# Side-chain swaps in a minibinder against a Moorena DUF3224 protein

The target was a DUF3224 domain-containing protein from Moorena. The site was a surface of β-strands and bordering loops that mixed hydrophobic and polar side chains.

Target sequence: MPQQIIYALQFSGQAIPQNDQGTVLKATTHAPSSSITSVVKQGVDAQIQTVEGGVAQFSSTVEFLTDNTFTESGTITFGQGNSLRFGTVGQGAIGPSPEEGVSHGVVSWRLIKGTGVFENARGFITSNFTVGAEGEVTDNQFGVIYLM

Starting sequence of the 70-residue binder: MKYDKYQEVKGDYQLFSSSVKNLDGESVYFFAVYDKKTKTLHLLVVITDDEEEVEKAFEEAKKLLEKLAQ

Predicted complex (target, then binder):
């Protein structure tokens, strides 16, 4: 059986239009190191640790298919040659949130390939994010990664 | 009760939830309480297809949110 890792990180950064129509965006975000506390109630006992000063970097291209649907692909790097590449499962969705001027979106990704410790990784990540009026992104990423 | 996109904000704390299917086809639910000031994430992970177990985990995450935001 492959090793199973519970993946959970919160990224913050910016989404910036790449064309005049605003239908292609580049998201550049990071998850700076902080304390992470896990509470497992049933199933997998997961303990997520970050080190002081460690930073995960996220970069993606978002392409809108409609005003409210999109695809996204990109890379998450963890330093020292460790990375994950991903593409969209189905379509992402984005729309208004309860907070004025803030959009909320969701998208699922399949892991396509990895490098370093993730070389043969497989799995899925779900992203639940908000985008502010000036492109401010907060992106909550959760997933299951299998190390083959 | 929609755990895939649930969000609740209370002061400097945010509860959110999400889910995926693992390689064995089991549902994996994430319930997280995030402290925006300290960037501390409290994460509860439940792997189950039992809706009652998911609701219990959700209620525990809500209790944690209320406790932290006091």
């Amino acid at each position: 059986m492959p090793q199973q890792i519970i993946y959970a990180l919160q990224f913050s950064g910016q989404a910036i239009p790449q064309n005049d129509q605003g239908t292609v965006l580049k998201a550049t975000t990071h998850a700076p190191s902080s304390s992470i506390t896990s509470v497992v109630k049933q199933g997998v006992d997961a303990q997520i640790q970050t080190v002081e000063g460690g930073v995960a970097q996220f970069s993606s291209t978002v392409e809108f298919l409609t005003d409210n649907t999109f695809t996204e692909s990109g890379t998450i790097t963890f330093g020292q040659g460790n990375s994950l590449r991903f593409g969209t499962v189905g379509q992402g969705a984005i729309g208004p949130s309860p907070e004025e001027g803030v959009s909320h979106g969701v998208v699922s990704w399949r892991l396509i390939k990895g490098t370093g410790v993730f070389e043969n990784a497989r799995g899925f990540i779900t992203s639940n994010f908000t985008v502010g009026a000036e492109g401010e992104v907060t992106d909550n990423q959760f997933g299951v990664i299998y190390l083959m | 009760m929609k755990y895939d996109k649930y969000q609740e904000v209370k002061g400097d704390y945010q509860l959110f939830s999400s889910s995926v299917k693992n390689l064995d086809g089991e549902s994996v639910y994430f319930f997280a309480v995030y402290d925006k000031k300290t960037k501390t994430l409290h994460l509860l992970v439940v792997i189950t297809d039992d809706e009652e177990e998911v609701e219990k985990a959700f209620e525990e995450a809500k209790k944690l949110l209320e406790k932290l935001a006091q």

All structures and effects on binding were computer predictions, not measurements. The starting binder faced the site with four strands and served as the first lead. Each round altered the current lead, and its swaps were carried forward only if the variant ranked higher.

Round 1. S18L was predicted to impair binding. On binder strand 2, S18 had hydrogen-bonded to target T126 and N128, and with leucine the model found no reliable pose. A bulkier side chain with no hydroxyl probably suited this polar spot poorly.

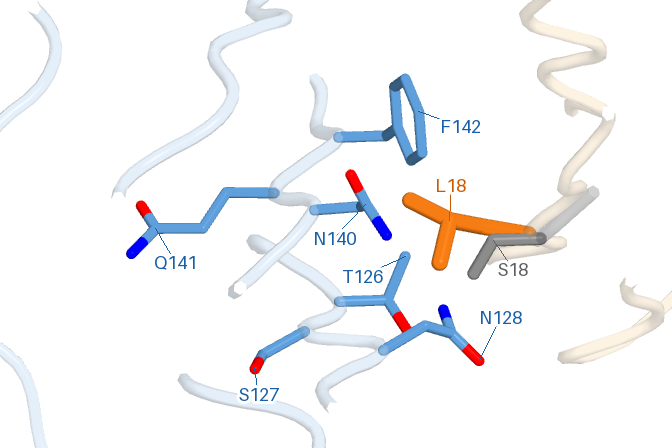
S18L overlaid on the earlier pose near target T126 and N128, with the old side chain gray, the new one orange and target residues blue. These views use one predicted model apiece and draw its polar contacts as dashes; some don't hold up in repeat predictions, and the text doesn't count them.

Round 2. F16Y/S18P/L23E came out behind in the prediction. Binder F16 had rested against target N140 and F142, and loop residue L23 against target Y146, but the variant could not be placed with confidence. Proline removes the S18 hydroxyl and tends to disrupt strands, making it a plausible but unproven cause.

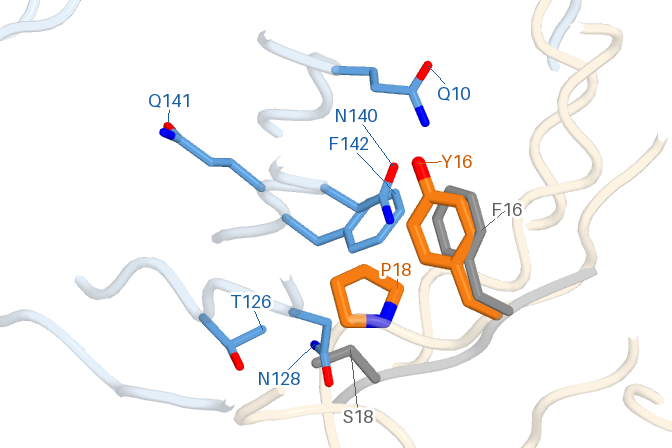
F16Y and S18P overlaid on the earlier pose near target T126, N128, N140 and F142.

Round 3. The F30Y/L44Y variant was less likely to bind, by the model. Binder F30, on strand 3, had contacted target F142 and G143, while L44, on strand 4, had met target V39 and K41. No dependable complex emerged. Burying a hydroxyl at position 30 may have been costly, although the two swaps were not separated.

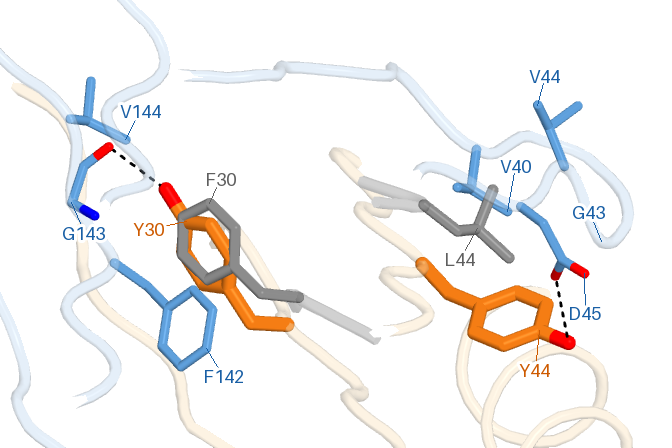
F30Y and L44Y with target V40, V44, F142 and G143.

Round 4. A32L/K39E was predicted to be harmful. Binder A32, on strand 3, had sat against target F142, whereas K39, on strand 4, had only grazed target S34 and S35. The variant's position was uncertain, leaving both crowding by leucine and the charge reversal as possible causes.

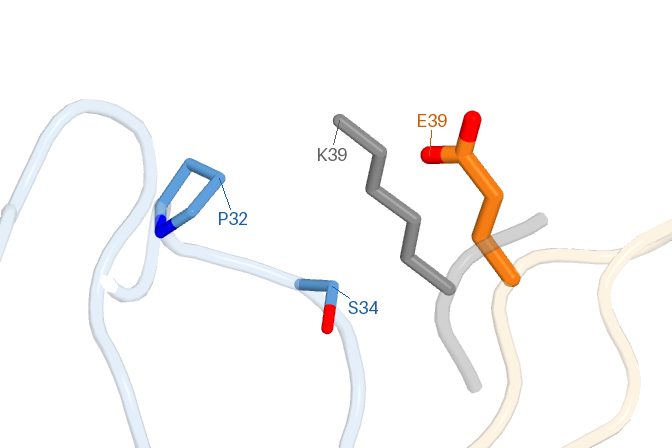
K39E overlaid on the earlier pose near target P32 and S34.

Round 5. A32I alone was predicted to weaken binding. Replacing the alanine beside target F142 again left the binder without a convincing pose. Together with round 4, this suggested room for a methyl group but not for a larger, branched side chain.

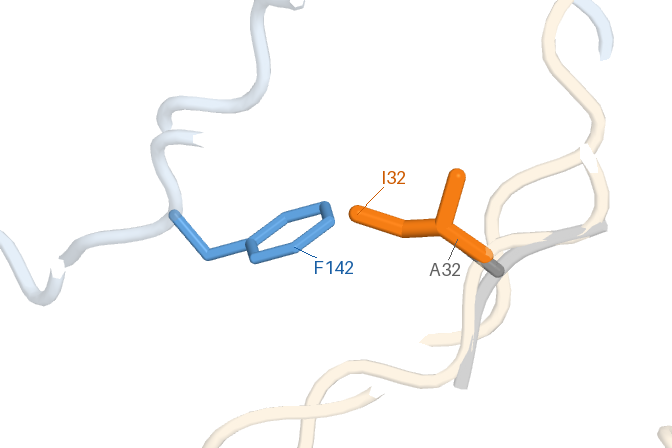
A32I overlaid on the earlier pose beside target F142.

Round 6. With F30V, the design fell behind in the prediction, and its placement became unreliable. Valine is hydrophobic but was probably too short to cover target F142 and G143 as the phenyl ring had.

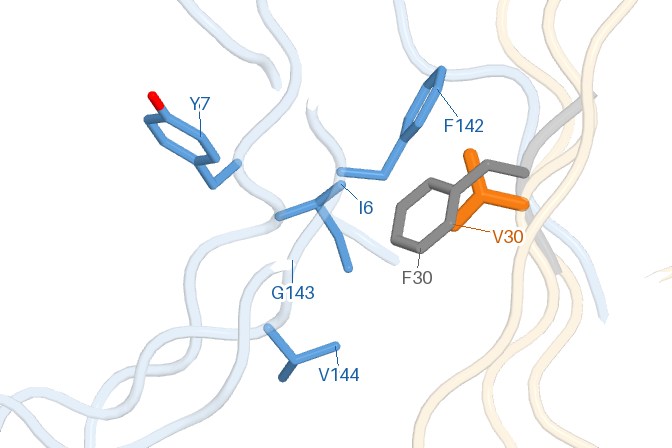
F30V with target I6, F142, G143 and V144.

Round 7. V20G/L23E was predicted to be harmless but no better, so it was not kept. On binder strand 2, V20 had packed against target T126, while glycine only brushed target F124 and T126. Binder residue 23 left target Y146 to lie against target R122 and hydrogen-bond to the G123 backbone, and binder V28 and F30 gained contact with target F124. These gains may have offset the losses.

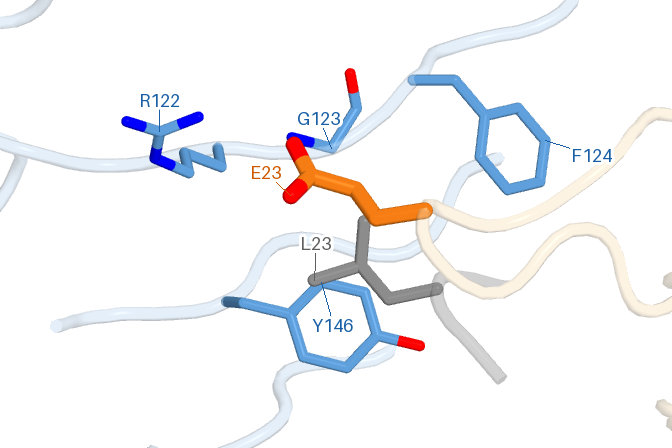
L23E with target R122, G123, F124 and Y146.

Round 8. Q7F was predicted to improve binding greatly, and the variant became the current lead. On binder strand 1, glutamine had touched and hydrogen-bonded to target H104. Phenylalanine gave up that bond but packed against target S97, P98, H104 and T130, while binder V9 gained contact with target P98 and E99. Aromatic rings pack well against proline and histidine, which probably outweighed the lost bond.

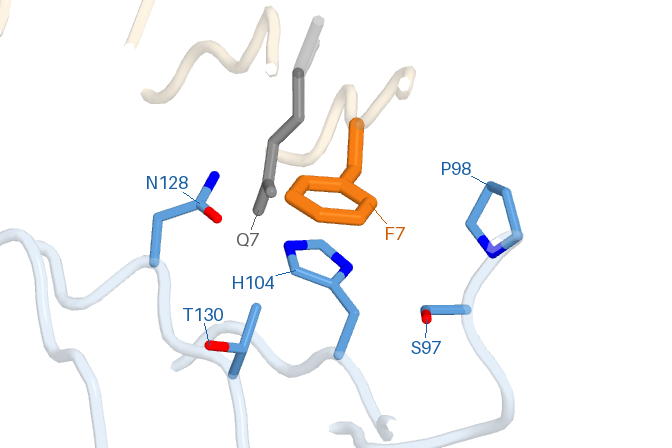
Q7F with target S97, P98, H104 and T130.

Round 9. F30S/H42V made the design far less likely to bind, by the model, and no credible pose remained. Binder H42, on strand 4, had made no consistent target contact, so losing the F30 ring from target F142 and G143 seemed the likelier cause, in line with round 6.

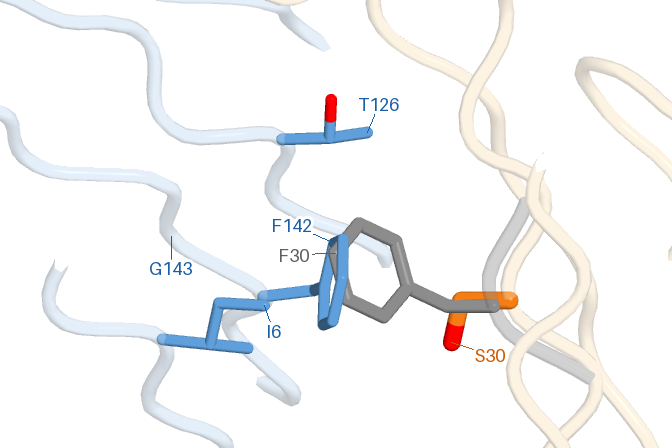
F30S with target I6, T126, F142 and G143.

Round 10. The prediction put Q14I/T40I behind the current lead. On binder strand 2, Q14 had lightly touched target E99 and T130, and isoleucine grazed only T130. Binder residue 40, on strand 4, made no lasting contact in either form. Elsewhere, binder V9 lost target E99, and binder S17 lost a backbone hydrogen bond to target N128, so the cost may have been indirect.

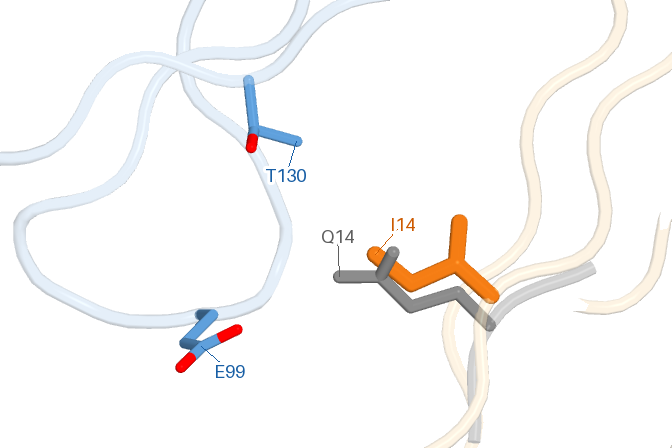
Q14I with target E99 and T130.

Round 11. F7S was predicted to weaken binding sharply. Without the ring that had spanned target S97, P98, H104 and T130, the model could not settle on a complex. Serine was presumably too small and polar to cover that patch.

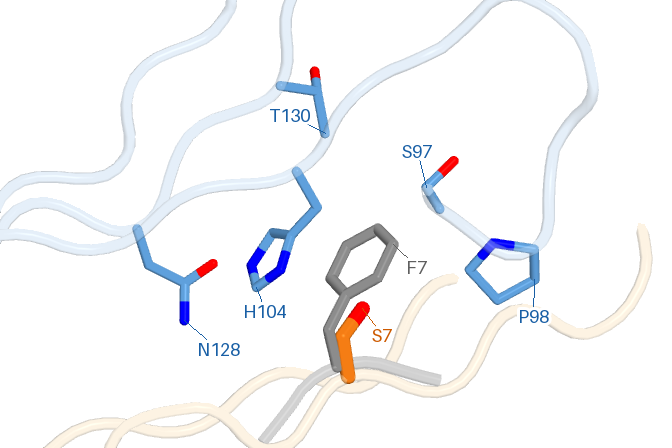
F7S overlaid on the earlier pose near target S97, P98, H104 and T130.

Round 12. F7Y/Y34E came out ahead in the prediction, and both swaps were carried forward. Binder Y7 kept a ring against target P98 and H104. On binder strand 3, Y34 had leaned on target Q10, whereas glutamate hydrogen-bonded to target Q10 and N140. Binder V20 also reached target V144, and binder K39 hydrogen-bonded to target T138. Pairing a carboxylate with these amides plausibly helped, though neither swap was tested alone.

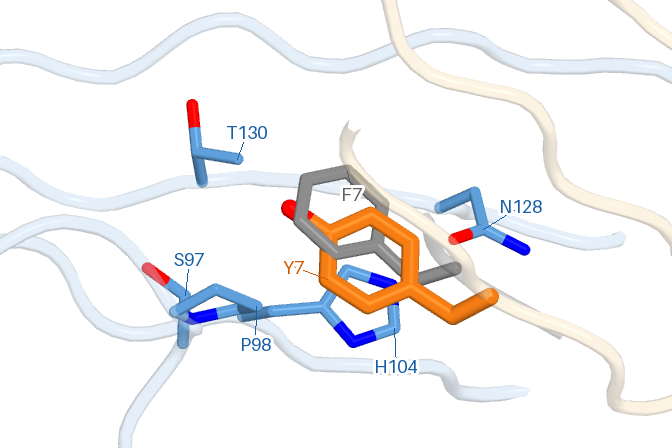
F7Y with target S97, P98, H104 and T130.

Round 13. Y7F/I47E was predicted to strengthen binding and became the current lead. The restored binder F7 met target P98 and H104, as tyrosine had. On binder strand 4, I47 had only skimmed target Q4, V44 and A46, while glutamate hydrogen-bonded to Q4 and packed against V44. Binder L23 lost a backbone hydrogen bond to target Y146. The contacts pointed to E47 as the likelier contributor, without isolating it.

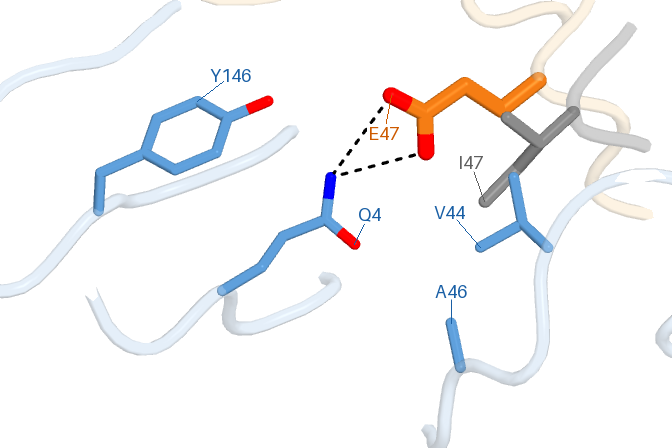
I47E with target Q4, V44 and A46.

Round 14. F16Y/V20N was predicted to be very harmful. Binder Y16 retained the packing against target N128, N140 and F142 and added a hydrogen bond to N140. Binder residue 20 kept target F124 but lost T126. Binder V28 and F30 gained target F124, while binder E47 lost its bond to target Q4. Since glycine had been tolerated at position 20 in round 7, a polar amide in hydrophobic surroundings was a likelier problem than lost packing alone.

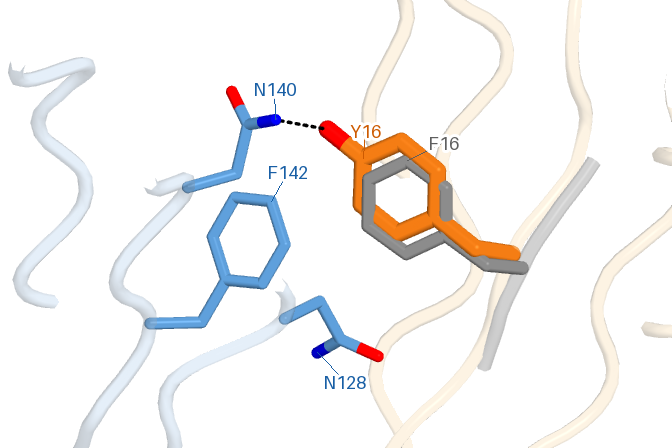
F16Y with target N128, N140 and F142.

Round 15. Q14R/F16Y/S17G was predicted to be helpful, and all three swaps entered the current lead. Binder Q14 had lacked a stable contact, but arginine lay against target E99 and T130, forming a salt bridge with the first and a hydrogen bond with the second. Binder Y16 kept only target N128, which binder residue 17 grazed before and after. Binder F7 gained target T130 and binder F30 gained target T126, while binder E34 and K39 lost hydrogen bonds to target Q10. Arginine's reach and charge offered the simplest explanation, though not an isolated one. The presence of Y16 here also cast further suspicion on V20N in round 14.

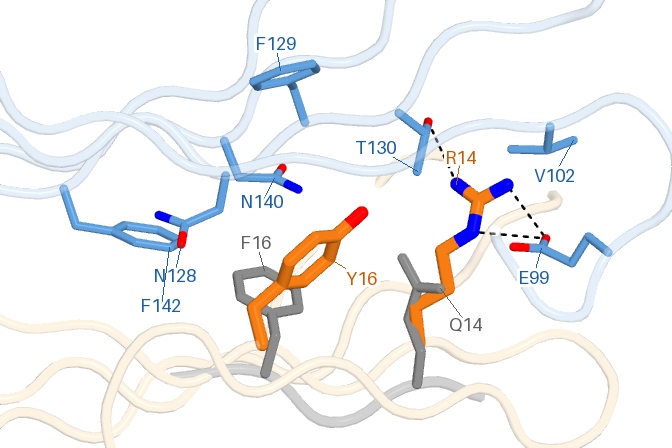
F16Y and Q14R with target E99, N128, T130, N140 and F142.

Round 16. K5F/L43M left the design less likely to bind, by the model. Binder residue 5, on strand 1, touched target V106 either way. On binder strand 4, methionine kept leucine's contacts with target V39 and F142 and added target A8 and I48, but lost the backbone hydrogen bond with target V40. Binder E34 switched its hydrogen bond from target N140 to Q10. Binder Y16 and G17 gained contacts with target N140 and N128, respectively, while binder F30 and L41 lost target T126 and N140. These mixed changes did not clearly explain the result.

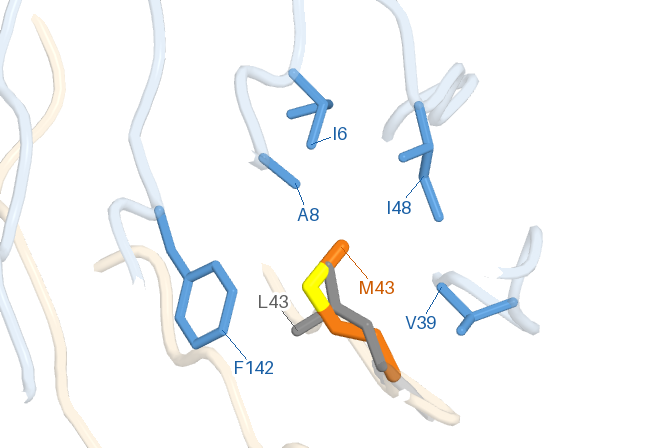
L43M with target A8, V39, I48 and F142.

The best design was the lead from round 15. It differed from the start by Q7F/Q14R/F16Y/S17G/Y34E/I47E and came out far ahead of it in the prediction, with a confidently modelled interface.

Final sequence: MKYDKYFEVKGDYRLYGSSVKNLDGESVYFFAVEDKKTKTLHLLVVETDDEEEVEKAFEEAKKLLEKLAQ

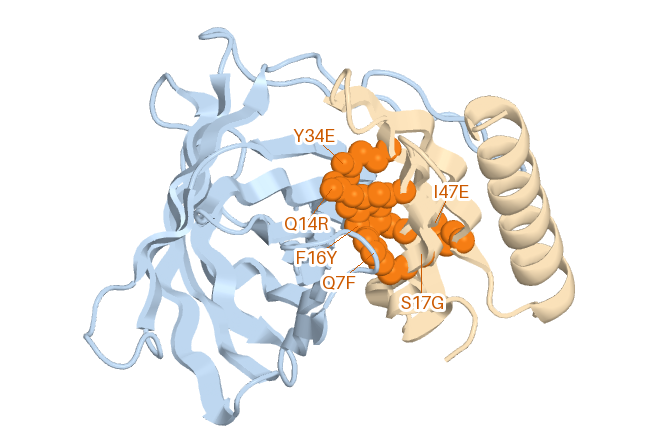
The final complex, with the target pale blue, the binder pale orange and side chains that differ from the start as orange spheres.

Overall, the predictions favored an aromatic ring at binder position 7 against target P98 and H104, phenylalanine at 30 and alanine at 32 against target F142, and serine at 18 bonded to target T126 and N128. Single swaps supported each of these preferences. Combined swaps gave less direct support for charged binder side chains with polar partners: arginine at 14 for target E99 and T130, glutamate at 34 for target N140 or Q10, and glutamate at 47 for target Q4. Binder V20 and L43 supplied further hydrophobic packing, with L43 also pairing with the target backbone. The predictions disfavored a small polar residue at binder position 7, loss of the ring at 30, branched bulk at 18 or 32 and, more tentatively, asparagine at 20.